Engineer: How does a minibinder grip a site that mixes greasy and aromatic side chains with lysines and a strand's polar backbone? The target is an HTH LytTR-type domain-containing protein from Leptospira perolatii.

Target sequence: MPPIVADGVFLKTVTGPIFIRNDFILFISAEGKHCQVHTKDERIEVIGTLKEVIERTNPVLFKRVHRQYILNLTHLCYIKYSTTSRRHTAVLDDDDKTEVPVSEIYL

Starting binder: QEEEEYEKRMEELIKELRKELRKNKFYAPLITENFVWVEIPDPEEDTYYYINVFFEPDSDVKEIIEELKRIKKKVLQ

Folding the sequences together gives this model.
Amino acid sequence: MPPIVADGVFLKTVTGPIFIRNDFILFISAEGKHCQVHTKDERIEVIGTLKEVIERTNPVLFKRVHRQYILNLTHLCYIKYSTTSRRHTAVLDDDDKTEVPVSEIYL
Amino acid sequence: QEEEEYEKRMEELIKELRKELRKNKFYAPLITENFVWVEIPDPEEDTYYYINVFFEPDSDVKEIIEELKRIKKKVLQ
């Protein structure tokens, strides 16, 4: 059995620490005092601010793109920028093509 | 010593990548040691797409370019 190199993130929940594989995570959102990890199947509530959470992630794969959002870049199809609305929107590669707002400041 | 060899390989790869991006008319506003961001204008809409490709020091620049072409076709279809 090959050694497990950390291909995921250890995060805190109210019931204890969990390990979530990187490829399972689509994006992470701030919600009140906690964050929500949006996976392919469910949302997982984790303790901490986005700043605290991203420090636990692989910075090659995860990028903060908005005051309230962290993207997993391996699930990013593209960021669409409309010159008319001046809005950036990330489109993810899940079945629903989830859209996440992106702030220019974070680009 | 190992870090210096890594940095040299990465510098050479990025230099070749920039050359091939220009040759293929790709505008890349951001190139890092791990990925390249490329801007794809949609001439039929007031829209731009930013796409990315990850790479490593031993990556083949031609494969990076072909992947960019593939993604470009996908977003513009």

Analyst: In general, it must cover nonpolar surface while satisfying any polar groups it buries. Every structure here is a computer model, and every binding effect is predicted from those models rather than measured.

Engineer: What does Y49K do, in the binder's second strand?

Analyst: It gives a predicted loss. A flexible cation replaces an aromatic ring, but neither version docks convincingly, so contacts cannot explain why. The start remains the parent sequence, the best so far, on which each new design builds.

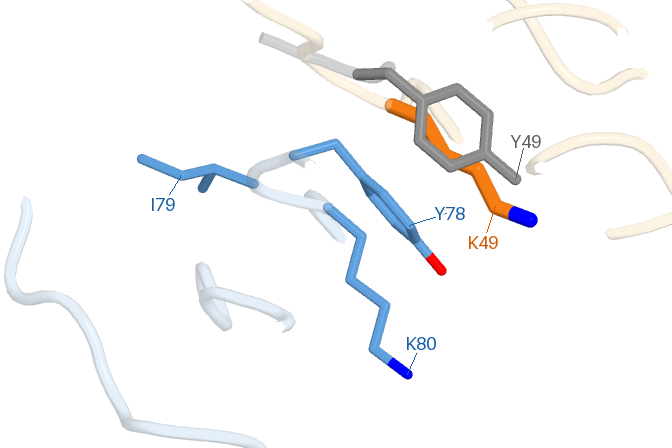
Y49K near target Tyr78, Ile79 and Lys80, with the old side chain gray, the new orange and target residues blue. Here and below, any dashes link polar atoms that lie close in one sampled model; some don't hold up in repeat predictions, and the text doesn't count them.

Engineer: And W37I+N52F, in the first and second strands?

Analyst: A predicted gain, and both mutations enter the parent sequence. The binder now has a defined placement: its Phe52 rests against target Leu76 and Ile79 and forms a backbone hydrogen bond with Cys77. Binder Ile37 makes no consistent target contact. A phenyl ring plausibly suits this greasy patch better than an amide, though neither mutation is tested alone.

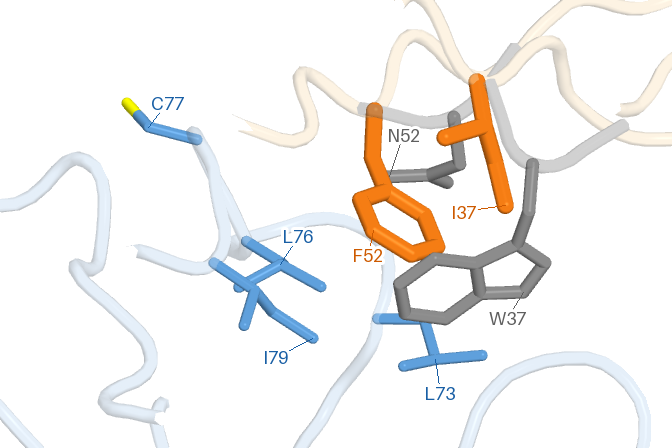
W37I+N52F with target Leu73, Leu76, Cys77 and Ile79.

Engineer: What about A28D, in a loop?

Analyst: The predicted loss is large, and docking becomes uncertain. Binder Ala28 has no lasting contact with the target, so the interface offers no direct explanation.

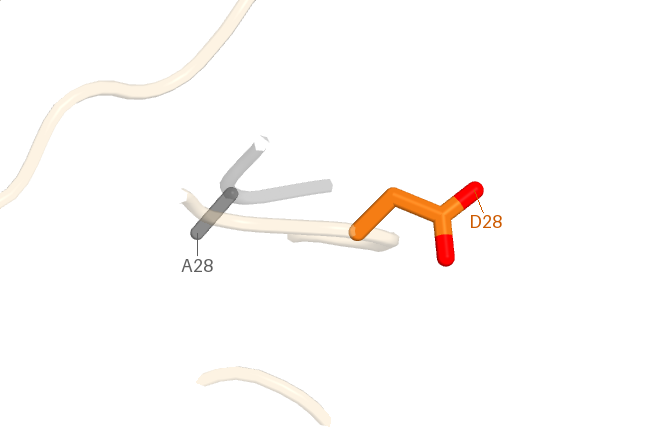
A28D, laid onto the parent's pose.

Engineer: Y48F, in the second strand?

Analyst: The prediction is essentially unchanged, and Tyr48 stays. Either ring lies against target Tyr81 and Thr83, with the backbone bonded to Tyr81, suggesting that the hydroxyl matters little. Elsewhere, binder Tyr6 loses its contact with target Pro2.

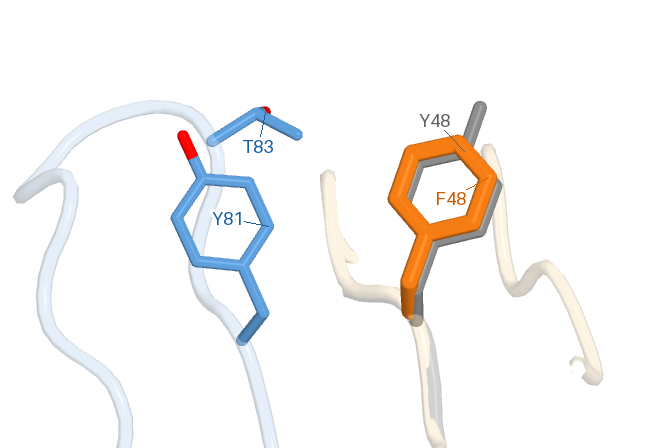
Y48F beside target Tyr81 and Thr83.

Engineer: How does Y49M+F52Y fare, on the same strand?

Analyst: It brings a large predicted loss, with no reliable placement. Methionine replaces the ring lying against target Tyr78 and Lys80, while binder Tyr52 adds a hydroxyl where phenylalanine meets target Leu76 and Ile79. Either lost packing or a buried polar group could be responsible.

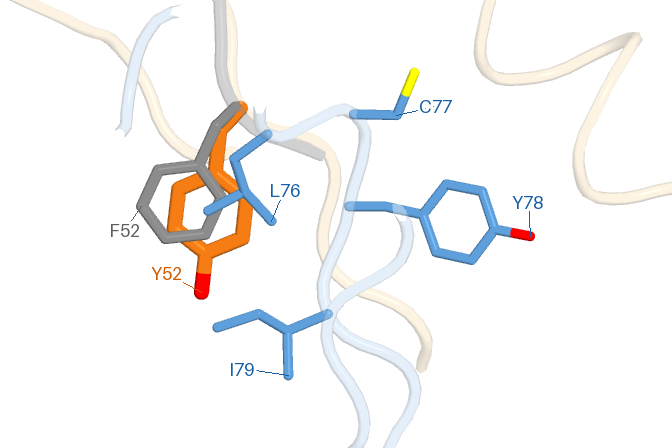
F52Y laid onto the parent's pose, with target Leu76, Cys77, Tyr78 and Ile79.

Engineer: And Y6P+I51Y?

Analyst: Another large predicted loss, again without convincing docking. In the parent sequence, Tyr6 of the first helix touches target Pro2, and Ile51 of the second strand grazes target Cys77 and Tyr78. Proline may disrupt the helix, or tyrosine may crowd the interface.

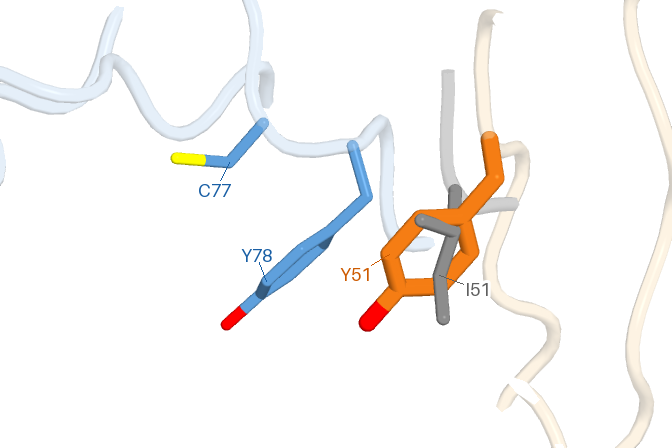
I51Y near target Cys77 and Tyr78.

Engineer: What happens with F54I, further along the second strand?

Analyst: This design suffers a large predicted loss. Binder Phe54 sits against the target's helical Leu73 and Thr74, whereas the variant finds no dependable position. Isoleucine is also hydrophobic, so its shorter reach or its branching near the backbone may be the problem.

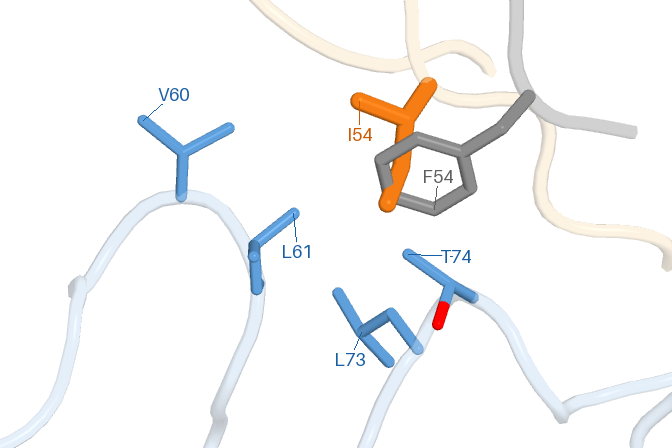
F54I with target Val60, Leu61, Leu73 and Thr74.

Engineer: Y6W+Y49I?

Analyst: A large loss is predicted, and the complex is poorly defined. Tryptophan enlarges the helix residue touching target Pro2, and isoleucine removes the ring against target Tyr78 and Lys80. Their effects cannot be separated.

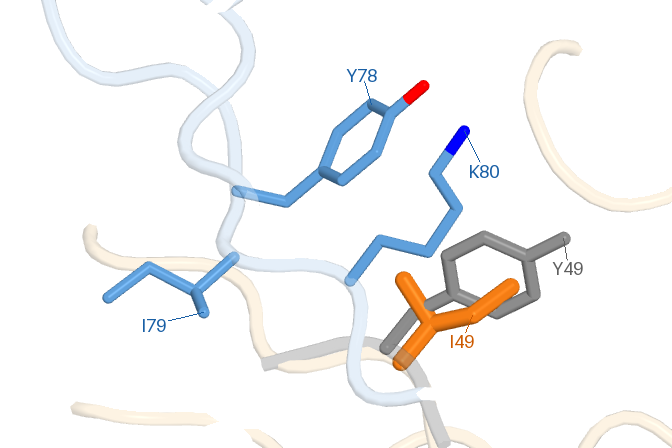
Y49I laid onto the parent's pose, near target Tyr78, Ile79 and Lys80.

Engineer: What of the neighbouring pair Y49L+Y50F?

Analyst: Together they cause a large predicted loss and leave docking unresolved. Binder Tyr50 bonds to target Ile79 through its backbone, which phenylalanine could also do. That casts suspicion on losing the Tyr49 ring, without proving it.

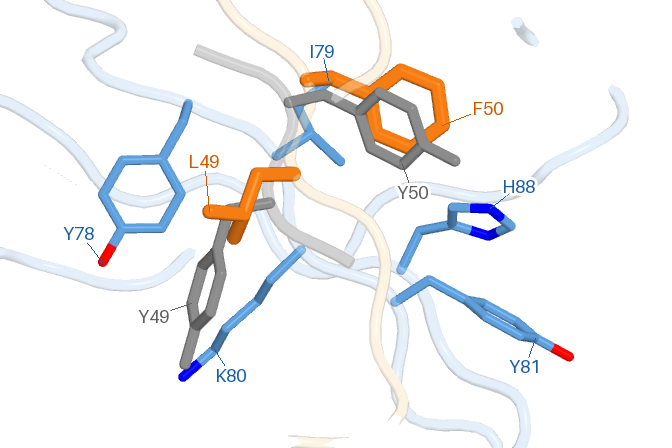
Y49L+Y50F with target Tyr78, Ile79, Lys80, Tyr81 and His88.

Engineer: And Y48Q+Y49H?

Analyst: The result is a large predicted loss, with no trustworthy placement. The parent's tyrosines cover target Tyr81 and Thr83 on one side of the strand, and Tyr78 and Lys80 on the other. Smaller, more polar replacements probably cover those surfaces less well.

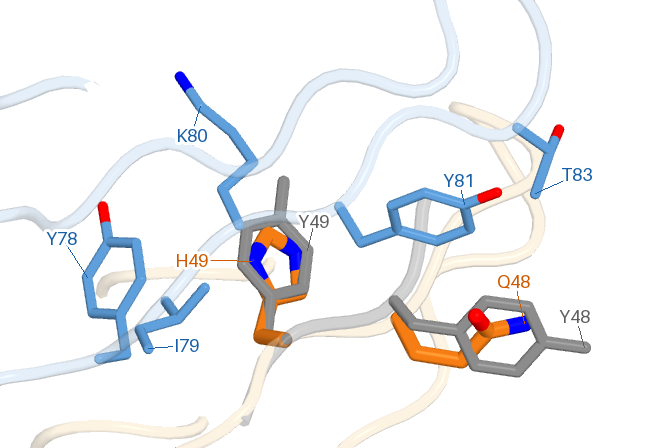
Y48Q+Y49H laid onto the parent's pose, with target Tyr78, Lys80, Tyr81 and Thr83.

Engineer: What does K74Y do, in the second helix?

Analyst: It produces a large predicted loss. Binder Lys74 lies near target Lys97, so removing its charge might be expected to ease repulsion, yet the variant has no clear docking. The contacts do not explain this.

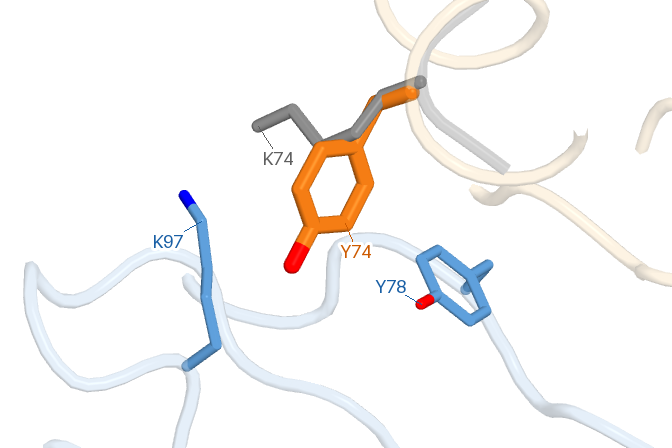
K74Y laid onto the parent's pose, near target Tyr78 and Lys97.

Engineer: I51L, back in the second strand?

Analyst: That is a predicted gain, and Leu51 joins the parent sequence. Like isoleucine, it only brushes target Cys77 and Tyr78. Moving the branch away from the backbone may ease local packing, but the contacts show no difference.

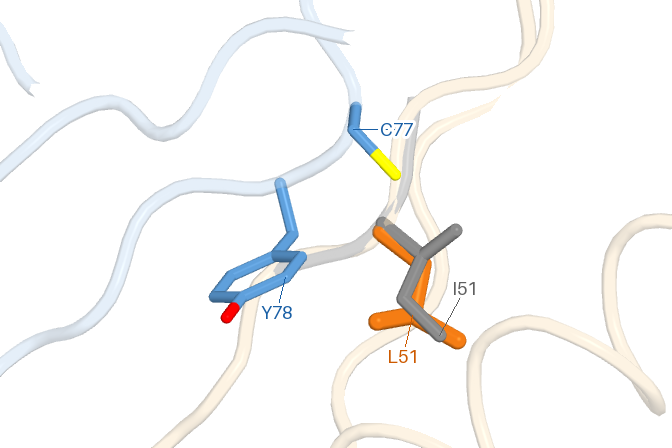
I51L beside target Cys77 and Tyr78.

Engineer: How about F35Y+L51M?

Analyst: The pair shows a large predicted loss. In the first strand, Tyr35 skims target Val60 and Leu73, where Phe35 has no persistent contact. Binder Met51 grazes the same residues as leucine. Meanwhile, target Cys77 loses both its backbone bond to binder Phe52 and its packing with binder Ile71, which suggests a disturbed strand pairing.

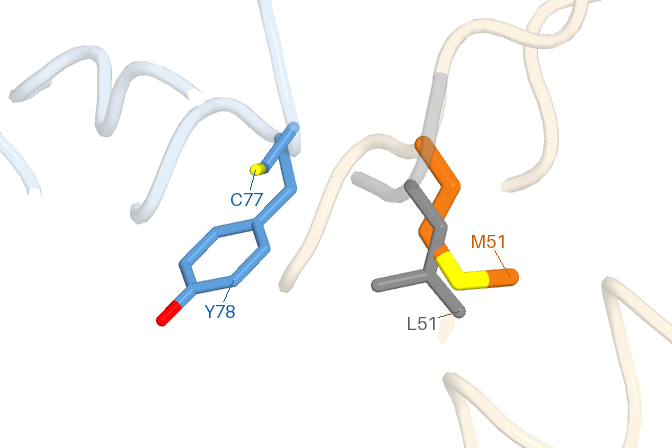
L51M near target Cys77 and Tyr78.

Engineer: R22P, in the first helix?

Analyst: It comes out as a large predicted loss, with uncertain placement. Binder Arg22 makes no regular target contact, so the likelier cause is damage to the fold, since proline cannot donate a helical hydrogen bond.

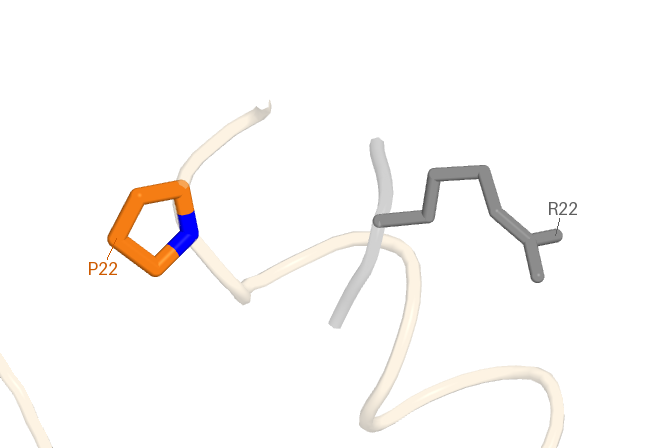
R22P, laid onto the parent's pose.

Engineer: And F54M?

Analyst: Methionine delivers a predicted gain and is carried forward. In the current parent sequence, Phe54 touches target Leu61, Leu73 and Thr74; Met54 keeps Leu73 and Thr74. A flexible, unbranched chain may fit there better than either a rigid ring or isoleucine, even without reaching Leu61.

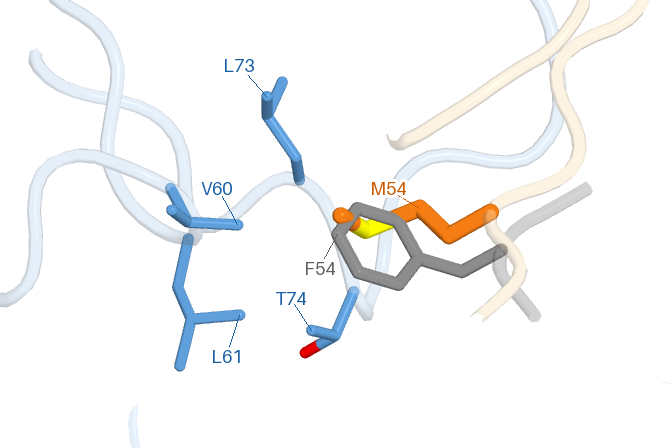
F54M with target Val60, Leu61, Leu73 and Thr74.

Engineer: What about D46I, early in the second strand?

Analyst: A large predicted loss follows, and docking is no longer dependable. Binder Asp46 hydrogen-bonds through its backbone to target Thr83 and nestles against Thr84. Isoleucine has the same backbone groups, but its greasy, branched side chain may suit this polar loop poorly.

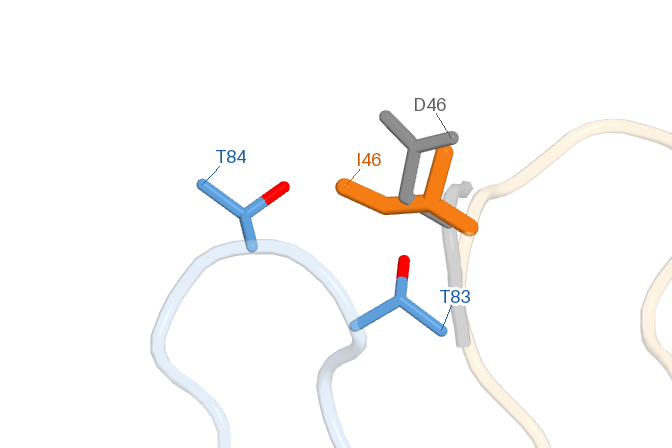
D46I beside target Thr83 and Thr84.

Engineer: And N34H+K74Y?

Analyst: This design earns a predicted gain, and both mutations are kept. The binder's loop residue His34 touches target Val60, as asparagine does. Binder Tyr74 trades a like-charge approach to target Lys97 for packing against Tyr78. That looks favorable, but K74Y alone gives a large predicted loss in an earlier parent, so any benefit may depend on His34, Leu51 or Met54.

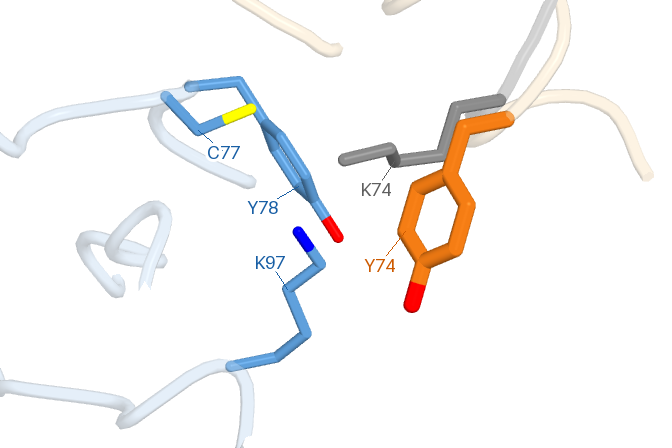
K74Y with target Cys77, Tyr78 and Lys97.

Engineer: Which design is best overall?

Analyst: The one carrying N34H+W37I+I51L+N52F+F54M+K74Y, with a large predicted gain over the start and a confidently modelled interface.

Final binder: QEEEEYEKRMEELIKELRKELRKNKFYAPLITEHFVIVEIPDPEEDTYYYLFVMFEPDSDVKEIIEELKRIKKYVLQ

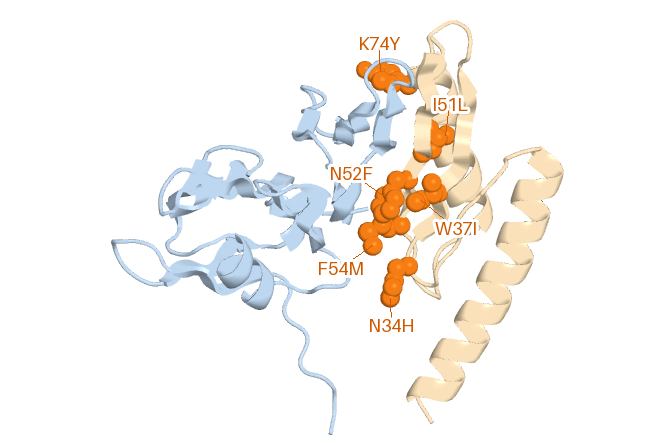
The final complex, with the target pale blue, the binder pale orange and side chains that differ from the start as orange spheres.

Engineer: So what does this target want from a binder?

Analyst: The predictions favor a strand paired with the target's own, with binder Asp46, Tyr48, Tyr50 and Phe52 bonding backbone to backbone with target Thr83, Tyr81, Ile79 and Cys77, respectively. Along that binder strand, they favor aspartate over isoleucine at 46, either tyrosine or phenylalanine at 48, leucine at 51, and flexible methionine at 54 against target Leu73 and Thr74. Binder Tyr49 over target Tyr78 and Lys80, and Phe52 against target Leu73 and Leu76, also look preferred, though that evidence comes mostly from paired mutations.

Around the strand, binder Ile71, Tyr74 and Val75 gather on target Tyr78, and binder His34 meets target Val60. The predictions argue against helix prolines, aspartate at 28, isoleucine at 54 and replacing Tyr49, and they support Tyr74 only in the company of the other retained mutations.